Mutating a nanobody against the KH domain of Era

The target is the KH type-2 domain of the GTPase Era from Ehrlichia ruminantium: LRHELPYSLSVVTELVEEKEDNSLIIKQVIYVTKGSHKTIILGKKGEMVKKISMESKSDLENILQVKVHLFLFVKVRE

The starting nanobody, numbered sequentially rather than by an antibody scheme, is: EVQLVESGGGVVQPGGSLRLSCVASRISSSLFVAAWYRQTPGNQRDWLATIAGSRFRNYADSVKGRFTVSRDNAKNTVYLQMNSLRPEDTALYYCRDVLGNYWGQGTLVTVSS

Computed backbone of the complex, before any changes:
């Protein structure tokens, strides 16, 4: 997710916690500089951000060898 | 961007100990999912250990029981304590920010008599 993002995107991790079942909860926020950029990243009915989240979760589970619950949000910050 | 700086490498005799440090900038160590790797010439980087959250620690079998990861949030630093070092532990050791996919420059550990 974080490499090679096109322009004024930044990704900030807000939470990393271990659950009782030895899985990880990770909350990340994608900050964009304009509302139009947020609309693009979210996609229709949030489909784009959901796809990004699913792909990122799969990558992290492979790297970390643990179940990951990834929560990904998009916010505007000028 | 996240910057990672490893330190603490050096030359140590077999059976000795070293503590490596990874200082992270622009990310809080408590939110940092960090991993340690090592690399010998001509080989891929080998995963050694991961630290995440308040209690998640995981180790490769080759180092379990000898190496320990920890962190100090006040210093924004992750550590790798290496005990009972062997000549085969000689390598360039890297710290990785897993979520951001950033790597440090590495710190060299040589285990030799």
């Amino acid at each position: 997710l974080r490499h090679e993002l096109p322009y004024s995107l930044s990704v900030v991790t807000e939470l990393v916690e271990e659950k009782e079942d030895n899985s990880l909860i990770i909350k990340q926020v994608i900050y964009v500089t304009k509302g139009s950029h947020k609309t693009i990243i979210l996609g229709k009915k949030g489909e784009m951000v959901k796809k990004i989240s699913m792909e990122s979760k799969s990558d992290l589970e492979n790297i970390l060898q643990v179940k990951v619950h990834l929560f990904l949000f998009v916010k505007v910050r000028e | 961007e996240v910057q990672l700086v490893e330190s603490g490498g050096g030359v140590v005799q077999p059976g000795g100990s070293l503590r490596l440090s990874c200082v992270a900038s622009r990310i809080s160590s408590s939110l940092f999912v960090a991993a340690w790797y090592r690399q010998t010439p001509g080989n891929q980087r080998d995963w050694l250990a991961t630290i995440a959250g308040s209690r998640f620690r995981n180790y490769a079998d080759s180092v379990k029981g000898r190496f320990t990861v920890s962190r100090d949030n006040a210093k924004n630093t992750v550590y790798l304590q290496m005990n009972s070092l062997r000549p085969e532990d000689t390598a360039l050791y890297y710290c990785r920010d897993v979520l951001g996919n950033y790597w440090g420059q590495g710190t060299l550990v040589t285990v030799s008599s």

Every structure and every effect of a mutation described here is computed, not measured.

1. Introduced into the binder, R55->H and V98->T give a lower predicted affinity. Originally, R55 in CDR2 only grazes the target's E18, while V98 in CDR3 rests against the target's helix residues I63 and L64. Threonine brings a hydroxyl to that nonpolar patch, but the mutant has no reliable modelled placement, so the cause is uncertain. The starting design is kept.

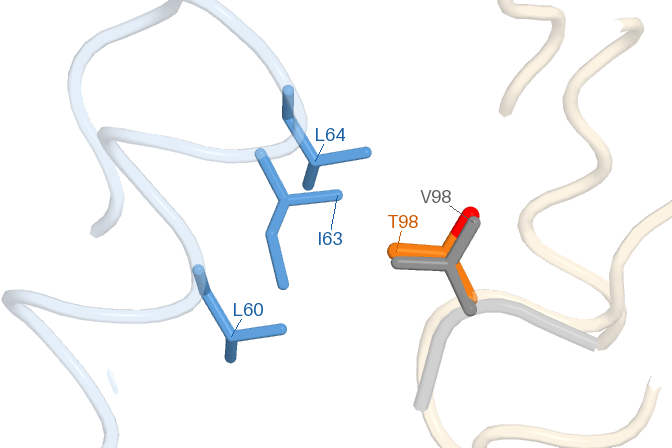
V98->T beside target L60, I63 and L64, with the old side chain gray, the new one orange and target residues blue. Throughout, dashed lines are the polar contacts of just the one model drawn; the text goes by what most predictions agree on, which may be fewer bonds.

2. Per the model, R55->H with F56->V probably boosts affinity for the target. H55 lies against target E18 and hydrogen-bonds to it through both backbone and side chain. V56 keeps phenylalanine's backbone bond to E18 and its contacts with target L24 and V66, and also touches E18 and N22. The binder's W47 and T50 gain packing, although its L31 leaves target E14. Smaller side chains may let CDR2 settle closer to the target's strands. Both mutations are carried forward.

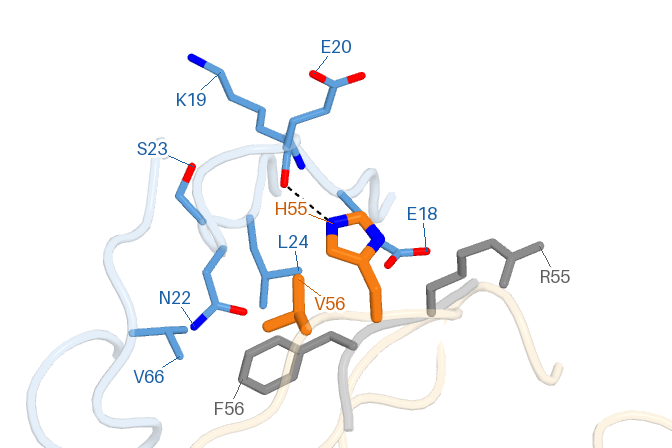
F56->V and R55->H near target E18, N22, L24 and V66.

3. Against the target, the mutant with S28->P, G53->R and S54->Q is predicted to perform on par with the best design so far. Position 28 in CDR1 makes no lasting contact either way. Where G53 hardly reached target E18, arginine lies along V16 and E18, with hydrogen bonds to both. Q54 keeps serine's backbone bond to E18 but loses the side-chain bond. Despite further bonds from the binder's N58 and L99, the changes seem to cancel, and none is kept.

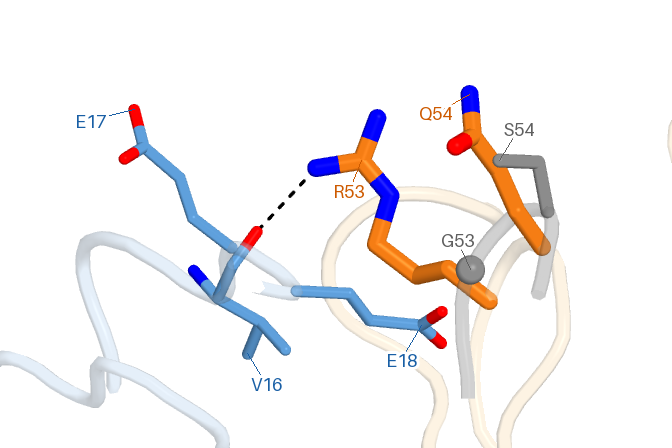
G53->R and S54->Q beside target V16, E17 and E18.

4. Together, S28->P, G53->R and V98->T give a much lower predicted affinity. P28 stays clear of the target, R53 again bonds to target V16 and E18, and T98 keeps valine's contacts with I63 and L64. The binder's R57 gains a salt bridge to E18, but its V56 loses packing against E18 and V66, and its L99 leaves target L60. The new polar contacts may not make up for a looser fit. The mutant is set aside.

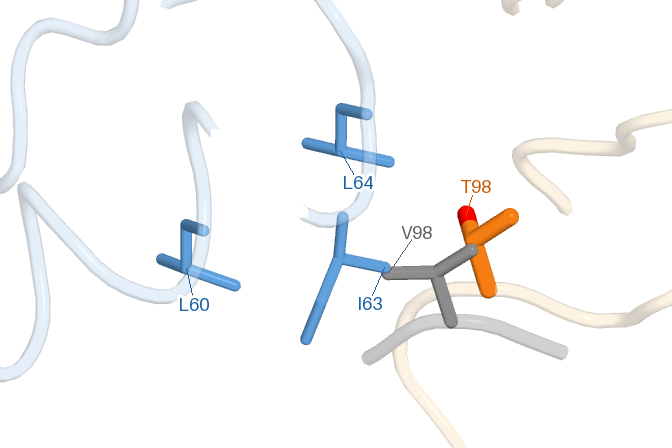
V98->T next to target L60, I63 and L64.

5. Per the model, combining T50->Q, R96->I and L99->I probably lowers affinity sharply. In the best design so far, T50 in CDR2 touches target L64 and hydrogen-bonds to its backbone. In CDR3, R96 leans on target I63, and L99 reaches T13, I26 and L60. A longer residue at 50 or branching near the backbone at 96 and 99 could spoil these fits, but no dependable complex emerges to show which. None is retained.

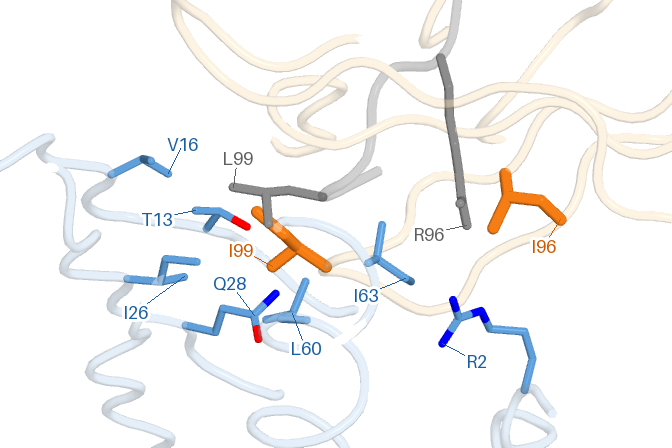
L99->I and R96->I among target T13, I26, L60 and I63.

6. The mutant with L31->I, V56->F and R96->K is predicted to perform far worse than the best design so far. It alters the CDR1 leucine that covers target T13 and L15, restores the ring beside target L24, and replaces the arginine lying against I63. Even similar residues such as leucine and isoleucine differ in shape. The model cannot place this mutant with confidence, so it is dropped with no single cause identified.

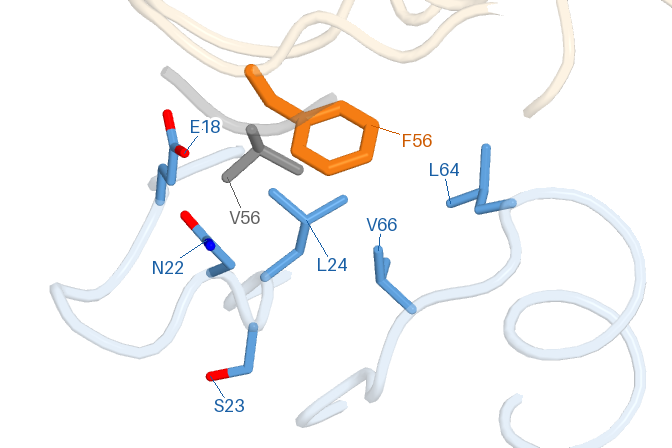
V56->F near target E18, N22, L24 and V66.

7. Introduced into the binder, H55->G and V56->F greatly reduce predicted affinity. Glycine removes the side chain that met target E18 and makes the loop more flexible, while phenylalanine adds bulk where valine fitted among E18, N22, L24 and V66. The binding geometry is unresolved. The starting design accommodates F56, so the ring does not in itself rule out a modelled complex. H55 and V56 stay.

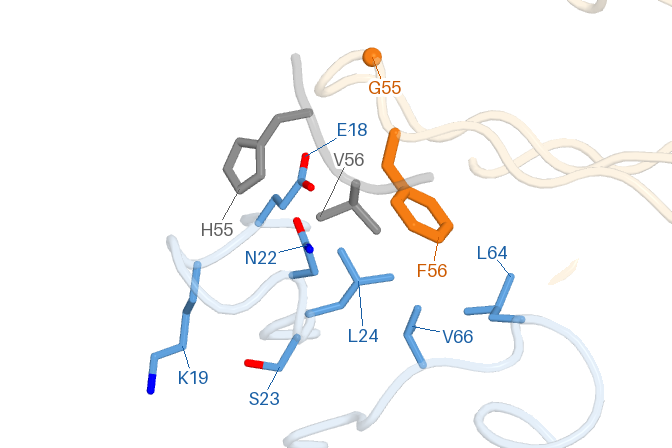
V56->F and H55->G near target E18, N22, L24 and V66.

8. Per the model, A52->G with S54->N probably weakens binding greatly. The methyl group of A52 rests against target L24, and S54 bonds to target E18 through backbone and side chain. Losing that methyl could leave a gap and loosen CDR2, but without a trustworthy structure its effect cannot be separated from that of the asparagine. Neither mutation is kept.

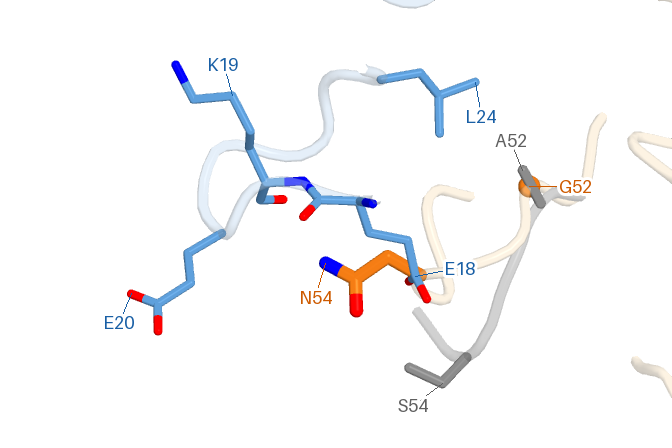
S54->N and A52->G, laid onto the earlier design's pose, near target E18, K19, E20 and L24.

9. Against the target, the mutant with S28->P, S54->Q and V98->T is predicted to outperform the best design so far. P28 remains out of steady contact, Q54 holds only the backbone bond to target E18, and T98 touches I63 and L64 as valine did. The binder's L99 even loses target L60, so contacts do not explain the gain. Mutant 4 shares P28 and T98, which suggests that the choices at 53 and 54 matter. All three mutations are carried forward.

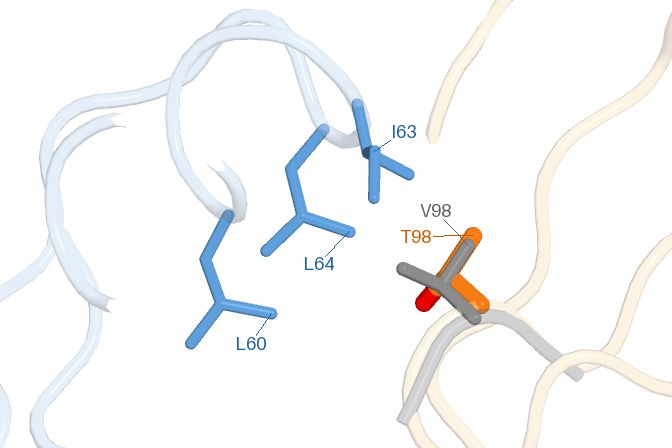
V98->T alongside target L60, I63 and L64.

10. Together, L31->V, V56->L and L99->P give a far lower predicted affinity. V31 adds target V16 to its contacts with T13 and L15, and P99 keeps I26 while gaining a backbone bond to Q28. However, L56 loses valine's packing against E18 and N22. The binder's T50 also releases target L64, and its R57 no longer bonds to N22. A less closely seated CDR2 may account for the decline, and the mutant is discarded.

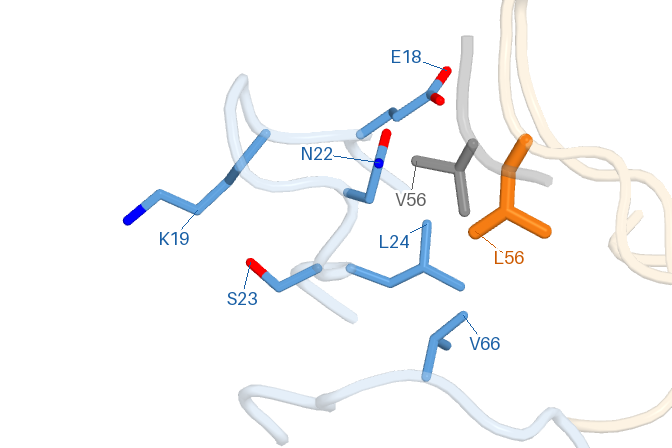
V56->L near target E18, N22, L24 and V66.

11. Per the model, T50->L with H55->Y probably lowers affinity steeply. Y55 keeps histidine's backbone bond to target E18 and lies against that residue. L50 touches target L64 and now V66, but has no hydroxyl to bond to the L64 backbone. Covering a backbone polar group without supplying a partner is generally costly, which may apply here, although the tyrosine could contribute. T50 and H55 remain.

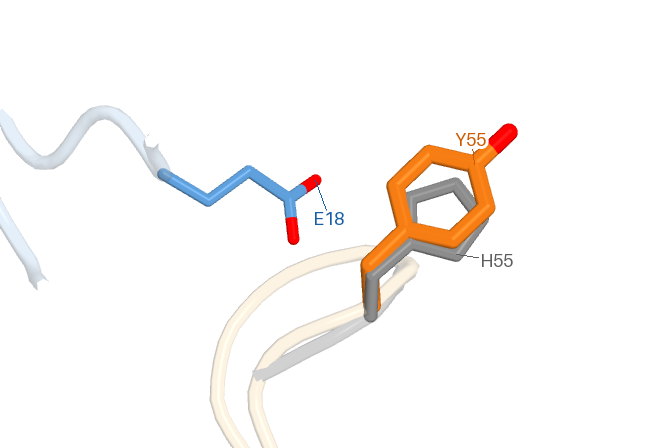
H55->Y beside target E18.

12. The mutant with G53->K and T98->A is predicted to perform better than the best design so far. Unlike glycine, K53 stretches along target V16 and E18 and hydrogen-bonds to both, and its charge suits the acidic surroundings. A98 keeps target L64 but gives up I63. The binder's framework residue Y37 now bonds to the I63 backbone, while its R96 and L99 regain I63 and L60. Alanine may let the helix approach more closely, though the two mutations are not tested apart. Both are carried forward.

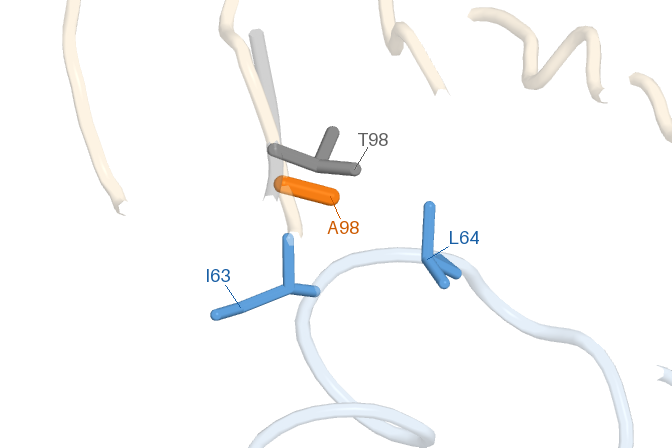
T98->A beside target I63 and L64.

13. Introduced into the binder, S30->N, R96->E and Y102->F lower the predicted affinity. Position 30 only brushes target V16 before and after, and 102 has no persistent contact. E96 trades arginine's packing against target I63 for a salt bridge to R2. The binder's L99 gains a bond to target Q28, but its Y37, R57 and A98 lose their hold on I63, N22 and L64, respectively. The exposed charge pair seems a poor exchange for contact with the helix, and the mutant is not kept.

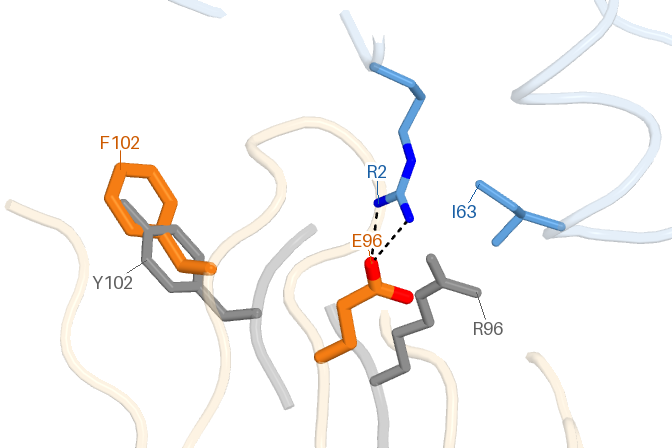
R96->E and Y102->F with target R2 and I63.

14. Per the model, N58->F, A98->F and N101->F together probably lower affinity severely. N58 in CDR2 hydrogen-bonds to the backbone of target Q65, which a phenylalanine side chain cannot do. A98 sits against target L64, where a ring may be too large, and N101 has no regular partner. These explanations remain tentative because no convincing complex is obtained. All three mutations are dropped.

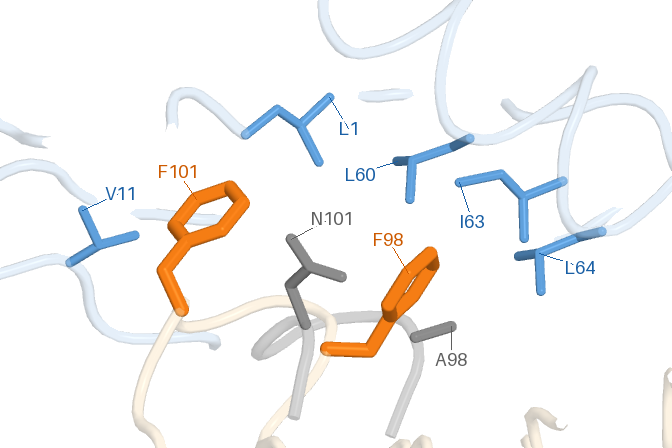
A98->F and N101->F near target L60, I63 and L64.

15. Against the target, the mutant with Q54->Y and H55->V is predicted to fall short of the best design so far. Both positions keep their backbone bonds to target E18, and V55 lies against it as histidine did. The only loss is the packing of the binder's K53 against E18. So small a change explains little, though the new side chains may subtly reshape the loop. Q54 and H55 stay.

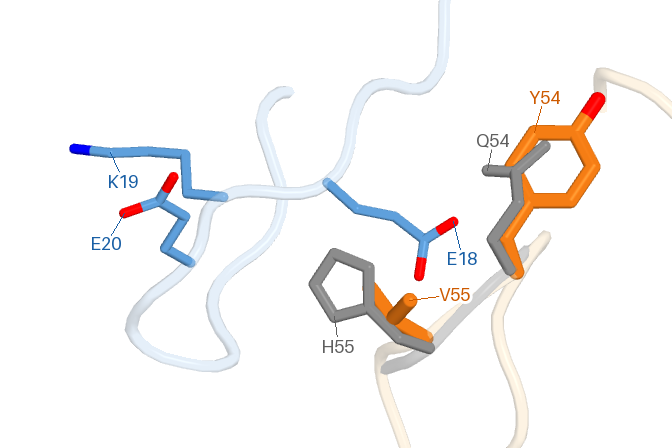
H55->V and Q54->Y near target E18, K19 and E20.

16. Together, V33->I and N58->G give a much lower predicted affinity. I33 in CDR1 adds target L24 to valine's contacts with V16 and L64, while G58 loses the bond to the Q65 backbone. The binder's H55 and R57 gain polar contacts with target E18, but its A52 leaves L24, K53 stops packing against E18, and V56 loses its backbone bond. The larger isoleucine or the flexible glycine may displace CDR2. Neither is kept.

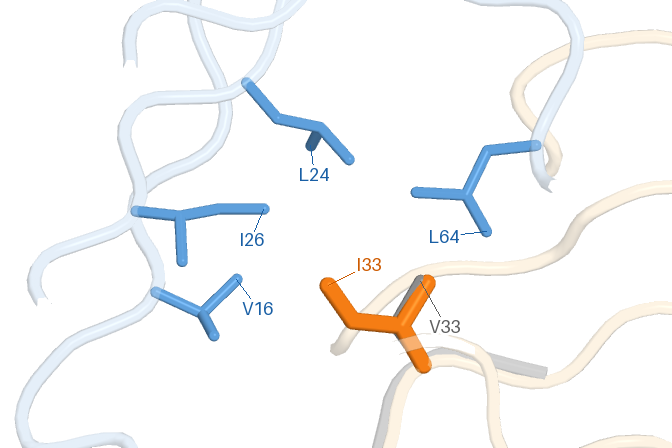
V33->I among target V16, L24, I26 and L64.

The best design overall is mutant 12, which differs from the start by S28->P, G53->K, S54->Q, R55->H, F56->V and V98->A. It has a confidently modelled interface and is predicted to bind far better than the starting nanobody.

Its sequence is: EVQLVESGGGVVQPGGSLRLSCVASRIPSSLFVAAWYRQTPGNQRDWLATIAKQHVRNYADSVKGRFTVSRDNAKNTVYLQMNSLRPEDTALYYCRDALGNYWGQGTLVTVSS

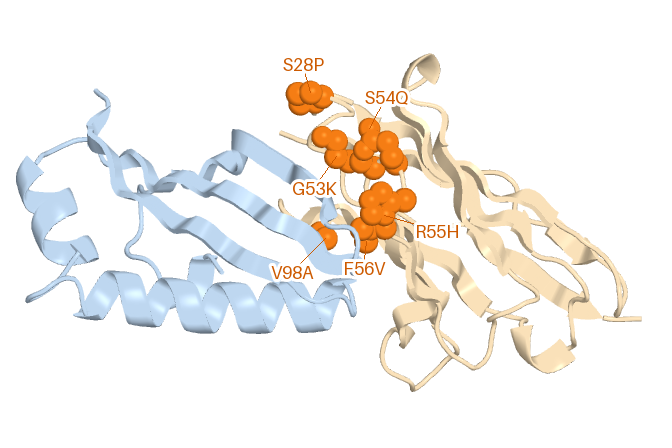
The whole final complex, with the target pale blue, the binder pale orange and the side chains that differ from the start as orange spheres.

The predictions favor a binder that grips both the target's strands and its adjacent helix. Binder positions 53 to 56 hydrogen-bond to target E18 through their backbone, and R57 does the same to N22. The favored side chains are a long, basic lysine at 53, polar glutamine and histidine at 54 and 55, and a compact valine at 56. The binder's nonpolar L31, V33, A52 and L99 cover target T13, L15, V16, L24, I26, L60 and L64. At the helix end, a small residue at 98 and the long arm of R96 suit target L64 and I63, while the binder's Y37, T50 and N58 supply polar groups for the backbone of I63, L64 and Q65.

Because every mutant combines changes, the cautions are inferences. The predictions disfavor extra bulk at binder positions 33, 50, 56 and 98, glycine at 52, 55 or 58, and removal of the side-chain bonds from T50 and N58. They also give little reason to seek salt bridges at the expense of close packing and backbone hydrogen bonds.